# Side-chain swaps in a minibinder against VCH-CASS1

The target was a bacterial protein containing an integron cassette VCH-CASS1 domain. Its site was a largely helical surface with both nonpolar and charged residues.

Target sequence: MALTVKDVNILSQYISGVMARADHHAGNVEEIALALAGAILWRKDDTNIKVMAHGADTKNVLWVTINGERYAFSYNHSSEKIEMRKGNIQGNTIHEFDNSTPLSKLVEIFKGL

Starting binder, 66 residues in three helices: MSEMEKATKKLIKVLKKPVKELAKKRGKKYVEYMLDDVFYPMVRKADKELAKKLKKELDEYLKKLN

Predicted structure:
Amino acid sequence: MALTVKDVNILSQYISGVMARADHHAGNVEEIALALAGAILWRKDDTNIKVMAHGADTKNVLWVTINGERYAFSYNHSSEKIEMRKGNIQGNTIHEFDNSTPLSKLVEIFKGL
Amino acid sequence: MSEMEKATKKLIKVLKKPVKELAKKRGKKYVEYMLDDVFYPMVRKADKELAKKLKKELDEYLKKLN
Repeated sequence: MALTVKDVNILSQYISGVMARADHHAGNVEEIALALAGAILWRKDDTNIKVMAHGADTKNVLWVTINGERYAFSYNHSSEKIEMRKGNIQGNTIHEFDNSTPLSKLVEIFKGL
Repeated sequence: MSEMEKATKKLIKVLKKPVKELAKKRGKKYVEYMLDDVFYPMVRKADKELAKKLKKELDEYLKKLN
């Protein structure tokens, strides 16, 4: 297994950011955030994950490479969901996650990546 | 303490918040299910030692929640 100190620390930074955003304004995702953290660790390849602030809105965008493909995870304040995009943050949303997302759906999505 | 041990402790600390919020909203039994059946298996596939450490600490934390 290829988890590095950087990967673990970056995931911590991301989770802290999601939970800070969820406290009073985005309570629809903090429950699914735990499952997403596990799924990202499960499926990431040897490339380090990254978290970057994006734009003036100070969004945290998590970048992970899974099976050679790059994915971005970001919180969308308007939809109150975590969006998954392939390739870059400006690409199409391929999946959305919130606390109503069945855990089995999350597992099937990540298993297929 | 190694750098990986430090990073692991930090991850445990930040994971406690979603565990607590989920326990508050869905109850501790649901969190036990989610951790045991979904979260720990996923982490174990990536890193067995990390999964052991997370399981020890998060299960203990969950027991202590009111």

Every structure was predicted, and every outcome was calculated from those models rather than measured. Each variant was built on the current lead, the best design up to that point.

## Leu11Phe + Leu15Arg + Phe39Ala

In binder helix 1, Leu11 lay against target Val8, Leu11 and Ser12, and Leu15 met target Leu34. Phe39, in helix 2, covered target Leu34, Ala37 and Gly38.

The variant scored below the start. Phe11 reached target Leu41 but lost a backbone hydrogen bond to target Ser12, while Ala39 only grazed target Leu34. Removing nonpolar bulk there while introducing charged Arg15 probably suited this patch poorly.

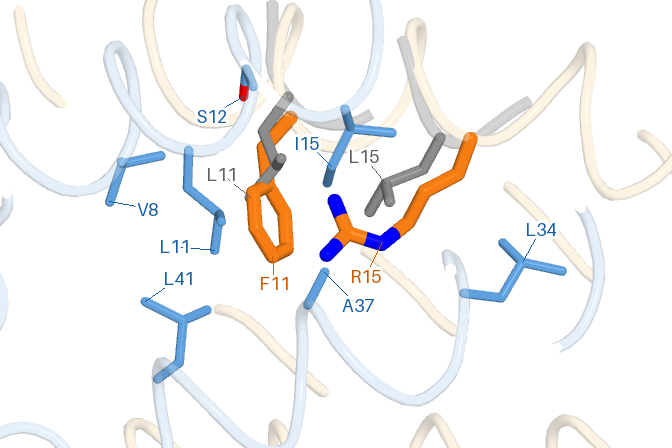
Leu11Phe and Leu15Arg, with old side chains gray, new ones orange, and target residues including Val8, Ser12 and Leu34 blue. Throughout, dashed lines are the polar contacts of just the one model drawn; the text goes by what most predictions agree on, which may be fewer bonds.

## Pro18Ala + Glu21Lys + Asp47Asn + Ala51Gly

Pro18 and Glu21, in helix 1, touched target Met19 and Glu30 respectively. Loop residue Asp47 met target Leu3, and Ala51, in helix 3, had no lasting contact.

The calculation favored this variant, which became the current lead. Lys21 formed a salt bridge with target Glu30 and a hydrogen bond to the target Met19 backbone, while Ala18 added target Leu34. Turning charge repulsion into attraction plausibly helped, as might removing a proline from a helix.

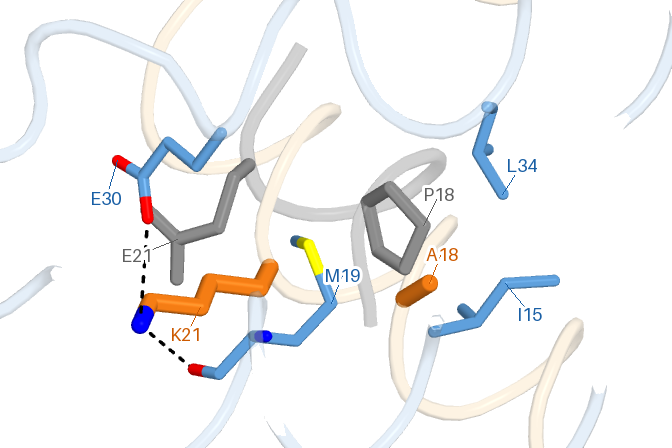
Glu21Lys and Pro18Ala beside target Met19, Glu30 and Leu34.

## Ala7Ile + Ala18Met + Leu22Tyr + Lys45Trp

Along helix 1, Ala7 faced target Val8, while Ala18 and Leu22 shared target Met19 and Leu34. Lys45, in helix 2, rested on target Trp42.

These swaps were predicted to be severely damaging. No reliable binding arrangement emerged, so new contacts could not be assigned. Every replacement was larger, making crowding a reasonable guess.

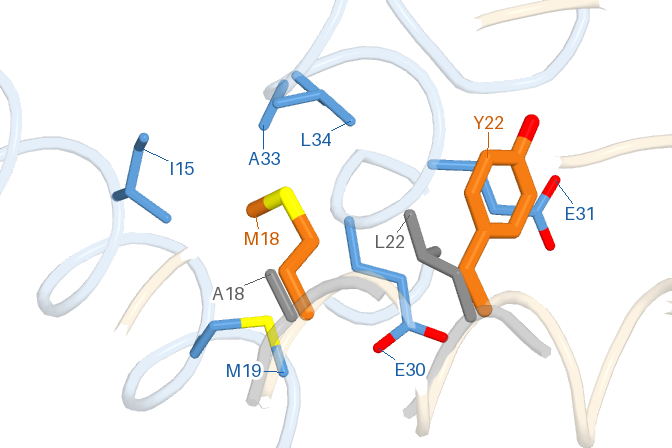
Leu22Tyr and Ala18Met with target Met19, Glu31 and Leu34.

## Tyr33Trp + Met34Val + Glu49Asn + Leu50Val

Tyr33 and Met34, in helix 2, touched target Leu103, with Met34 also reaching target Leu34. In helix 3, Leu50 brushed target Leu3 and Glu49 had no regular partner.

The variant scored far below the current lead. Trp33 and Val34 retained target Leu103, but Val34 and Ala18 lost target Leu34. That loss may have mattered, although it did not identify the responsible swap.

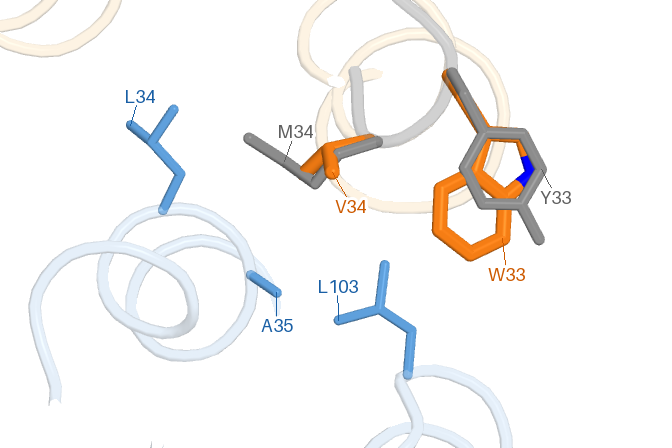
Met34Val and Tyr33Trp near target Leu34, Ala35 and Leu103.

## Leu15Met + Arg26Tyr + Met42His + Lys45Tyr

Leu15 lightly touched target Ile15 and Leu34, and Arg26, also in helix 1, paired with target Glu31. In helix 2, Met42 spanned target Gly38, Ala39, Trp42 and Val107, sharing the tryptophan with Lys45.

The combination was predicted to diminish binding. Tyr26 hydrogen-bonded to target Asn99, but the salt bridges from binder positions 25 and 26 to target Glu31 disappeared, and His42 lost target Val107. These losses apparently outweighed closer packing by Met15.

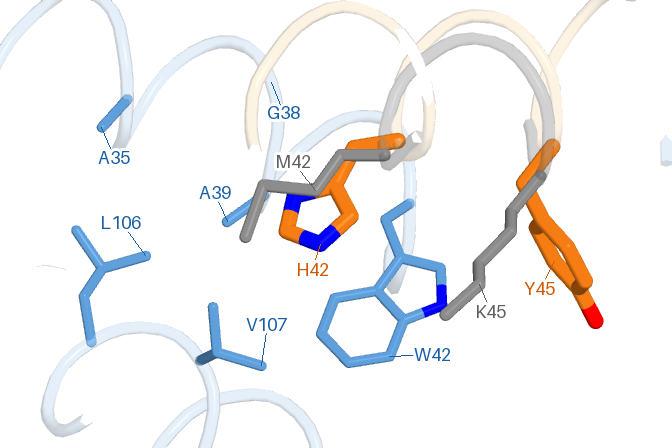
Met42His and Lys45Tyr with target Gly38, Trp42 and Val107.

## Val14Ala + Met42Ile + Asn66Lys

Val14, in helix 1, sat against target Ser12, Ile15 and Ser16. Met42 covered the patch around target Gly38, while terminal Asn66 made no persistent contact.

The calculation strongly disfavored the variant and could not place it reliably. Alanine may have left a gap, and isoleucine, which branches near the backbone, may have fitted less well than flexible methionine.

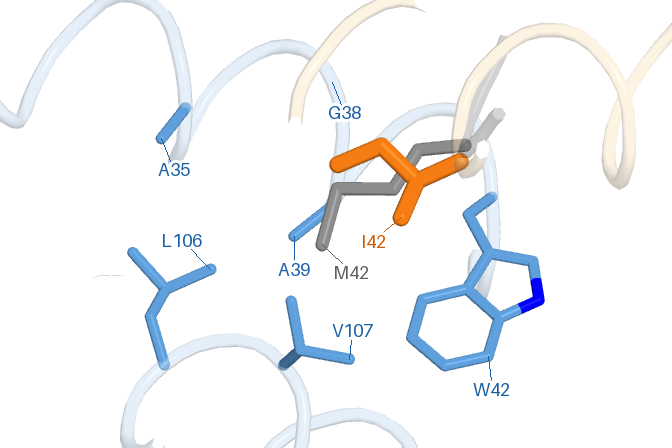
Met42Ile beside target Gly38, Ala39 and Trp42.

## Lys17Tyr + Met34Val + Leu54Met

Neither Lys17 in helix 1 nor Leu54 in helix 3 consistently touched the target in the current lead. Met34 contacted target Leu34 and Leu103.

This set was predicted to boost binding and was carried forward. Tyr17 lay against target Met19 and hydrogen-bonded to target Asp23, while Met54 skimmed target Leu41. Val34 kept both partners this time, so valine was not inherently unsuitable. Tyrosine, offering a ring for packing and a hydroxyl for bonding, was the likeliest contributor, though it was not tested alone.

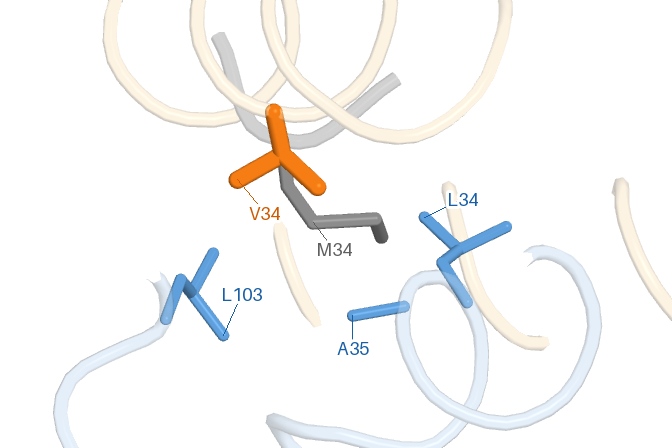
Met34Val with target Leu34, Ala35 and Leu103.

## Tyr30Glu + Met42Leu + Val43His + Leu50Trp

In helix 2, Tyr30 grazed target Leu103, and Val43 grazed target Gly38 and Leu41. Met42 extended to target Val107, while Leu50 scarcely reached target Leu3.

The result scored far below the current lead, even though Trp50 settled against target Leu3 and Leu41. Leu42 lost target Val107, Ala18 and Val19 lost target Leu34, and Lys25 lost its salt bridge to target Glu31. Extra packing at one end seemingly could not compensate.

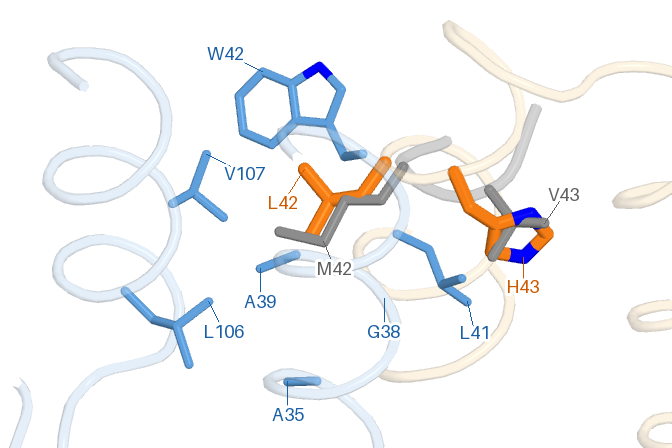
Met42Leu and Val43His near target Gly38, Leu41 and Trp42.

## Ile12Ser + Tyr30His + Phe39Leu + Asp59Asn

Ile12 in helix 1 and Asp59 in helix 3 lacked stable target contacts. Tyr30 brushed target Leu103, and Phe39 lay over target Ala37 and Gly38.

Predicted to be advantageous, this variant became the current lead. His30 hydrogen-bonded to target Glu31, although Lys25 lost that partner, and Leu39 nestled against target Leu34. The new polar contact and repositioned nonpolar packing could both have contributed.

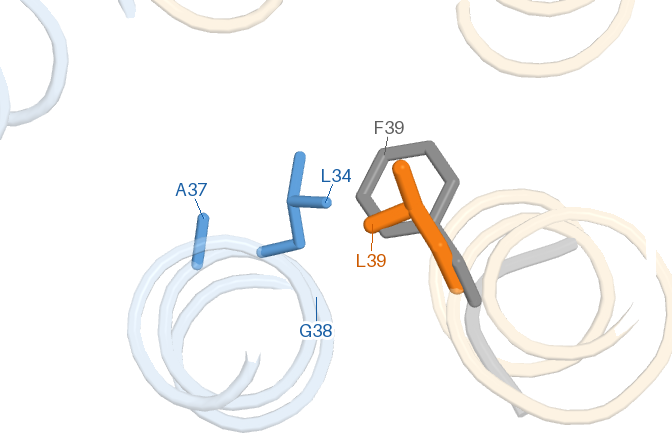
Phe39Leu beside target Leu34, Ala37 and Gly38.

## Leu11Phe + Leu15Met + Val38Ile

Binder Leu11 still met target Val8, Leu11 and Ser12, and Leu15 touched target Leu34. Val38, in helix 2, contacted target Ala35 and Leu103.

The calculation disfavored these swaps. Ile38 kept the same partners, and Phe11 and Met15 both reached target Ala37. However, Phe11 again lost the backbone hydrogen bond to target Ser12, suggesting that its ring disturbed the close approach of helix 1.

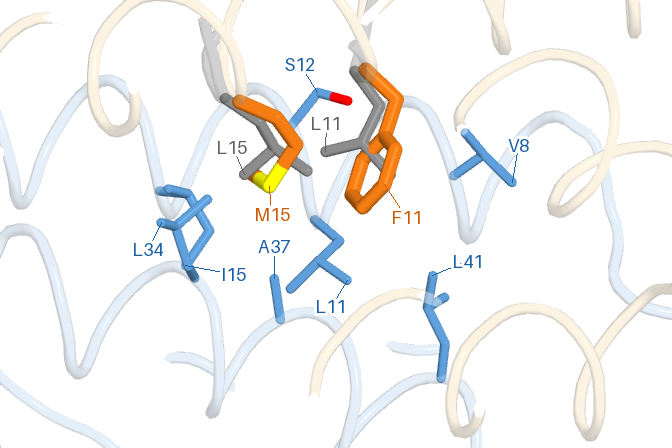
Leu11Phe and Leu15Met with target Val8, Ser12 and Ala37.

## Ala7Lys + Tyr17Gln + Val34Met + Val43Glu

Ala7 touched target Val8, Tyr17 engaged target Met19 and Asp23, and Val34 met target Glu31, Leu34 and Leu103. Val43 lay just within reach of target Gly38 and Leu41.

Binding was predicted to diminish sharply, and no dependable complex was obtained. Placing charges beside nonpolar surface and removing the tyrosine ring were both possible causes.

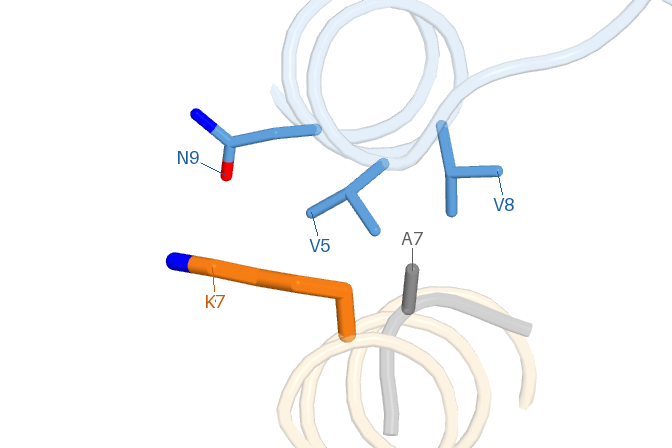
Ala7Lys near target Val5, Val8 and Asn9.

## Leu11Lys + Lys25Val + Leu39Pro

Binder Leu11 and Leu39 rested against target Leu11 and Leu34 respectively. Lys25, late in helix 1, hydrogen-bonded to target Asn28 and paired with target Glu30.

This variant scored far below the current lead, with its position on the target left uncertain. Each swap carried a plausible cost: a charge in nonpolar surroundings, a missing salt bridge, or a proline interrupting helix 2.

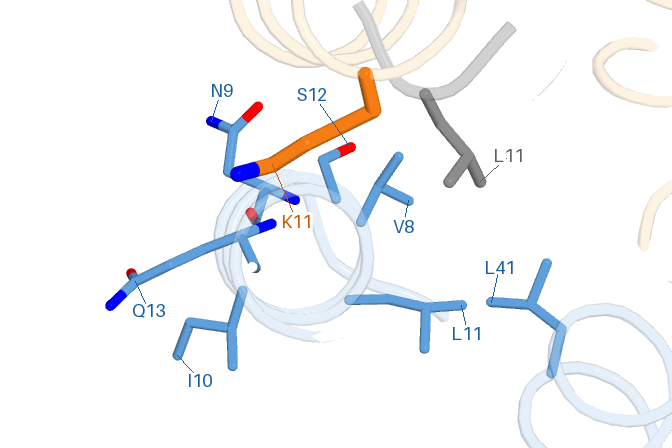
Leu11Lys, overlaid on the earlier design's pose, with target Val8, Leu11 and Ser12.

## Lys10Leu + Val14Gln + Tyr17Trp + Lys45Ala

Lys10, in helix 1, skimmed target Asn9 and Ser12, and Val14 met target Ser12, Ile15 and Ser16. Tyr17 hydrogen-bonded to target Asp23, while Lys45 leaned on target Trp42.

The set was predicted to be highly damaging. Gln14 gained a hydrogen bond to target Ser16, but Trp17 lost the one to target Asp23, and Ala45 hardly reached target Trp42. Those losses, perhaps with the cost of partly burying glutamine, may have dominated.

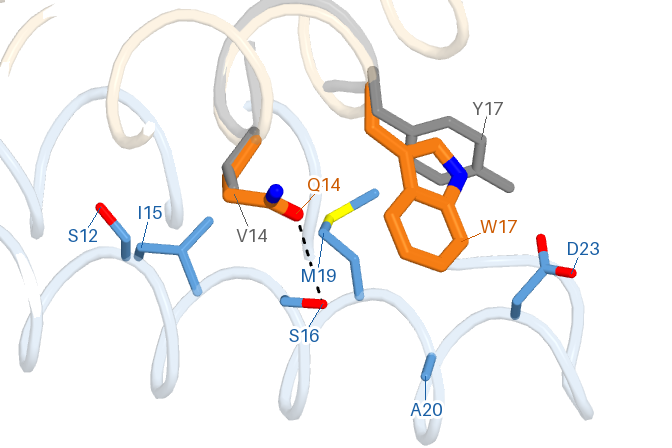
Val14Gln and Tyr17Trp beside target Ser16, Met19 and Asp23.

## Lys10Gln + Val14Tyr + Lys21Asn + Val34Tyr

Lys10 made only glancing contacts, whereas Val14 and Val34 sat against target Ile15 and Leu34 respectively. Lys21 by now formed its salt bridge with target Asp23.

The variant was strongly disfavored by the calculation, which found no convincing placement. Tyrosines may have overfilled the spaces occupied by valines, and neutral asparagine could not supply a salt bridge.

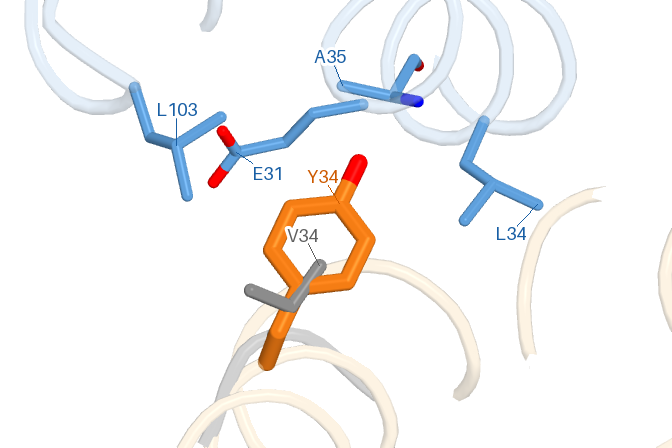
Val34Tyr with target Glu31, Leu34 and Leu103.

## Met4Leu + Ala18Leu + Leu22Lys + Met42Ser

Met4, early in helix 1, covered target Thr4, Val5 and Val8. Ala18 met target Met19, Glu30 and Leu34, Leu22 touched target Glu30 and Glu31, and Met42 spanned target Ala35, Gly38, Ala39 and Trp42.

The swaps were predicted to diminish binding greatly. Leu4 retained only target Val5, Ser42 only target Gly38, and Lys22 touched target Glu31 without a salt bridge. Reduced packing probably hurt, and bulkier Leu18, now reaching target Ile15, may have shifted helix 1.

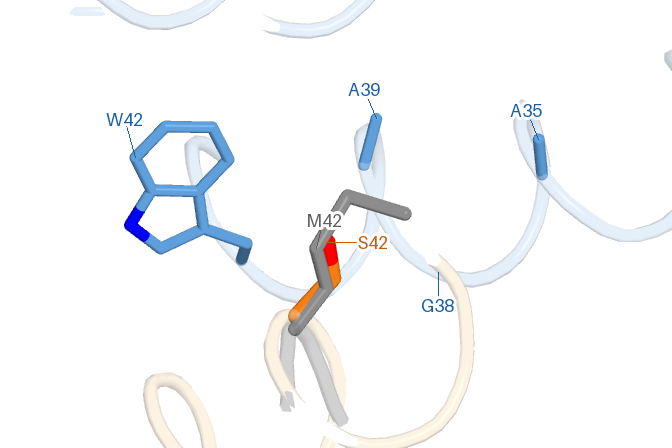
Met42Ser near target Ala35, Gly38, Ala39 and Trp42.

## Ala7Glu + Lys21Glu + Leu39Phe + Met42Ile

Ala7 faced target Val8, and Lys21 engaged target Asp23 and Glu30. Leu39 and Met42 lay along the target helix bearing Leu34 and Gly38.

The variant scored far below the current lead and gave no trustworthy arrangement. Glu21 plausibly repelled the target's acidic residues, and the other swaps may have disrupted nonpolar packing.

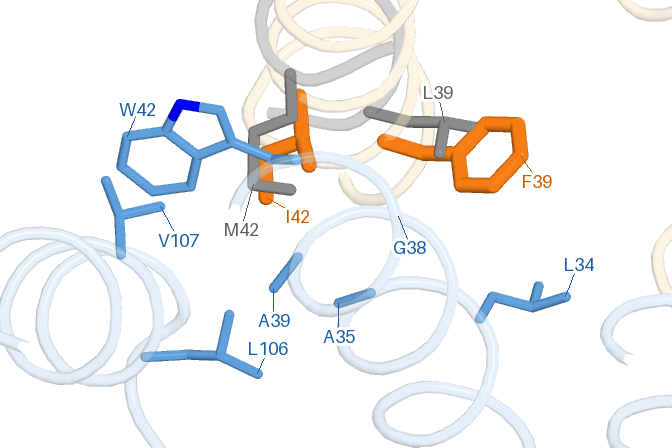
Met42Ile and Leu39Phe with target Leu34, Gly38 and Trp42.

## The resulting design

The best design came from Ile12Ser + Tyr30His + Phe39Leu + Asp59Asn, added to the inherited Pro18Ala + Glu21Lys + Asp47Asn + Ala51Gly and Lys17Tyr + Met34Val + Leu54Met. It scored far above the start, with a confidently predicted interface.

Final sequence: MSEMEKATKKLSKVLKYAVKKLAKKRGKKHVEYVLDDVLYPMVRKANKELGKKMKKELNEYLKKLN

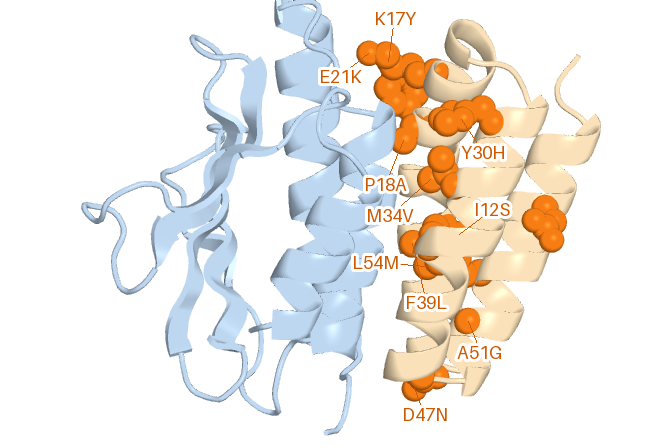
The whole final complex, with the target pale blue, the binder pale orange, and side chains differing from the start as orange spheres.

## What this target wanted from a binder

The predictions favored a nonpolar face of modestly sized side chains on helices 1 and 2. Binder Met4, Ala7, Leu11 and Val14 followed the target from Val5 to Ser16, while binder Leu15, Ala18, Val19, Val34 and Leu39 surrounded target Leu34. Binder Val38 met target Leu103, and Met42 and Lys45 covered target Trp42.

Beside this face, the predictions favored positive charges and hydrogen-bonding groups: Tyr17 and Lys21 toward target Asp23, Lys25 toward target Glu30, and Arg26 and His30 toward target Glu31.

They argued against acids facing that acidic edge, new charges within the nonpolar face, and bulky residues at binder positions 7, 14 and 18. Every variant replacing binder Leu11 or Met42 also scored lower. Because swaps always came in groups, these preferences remained inferences from combinations.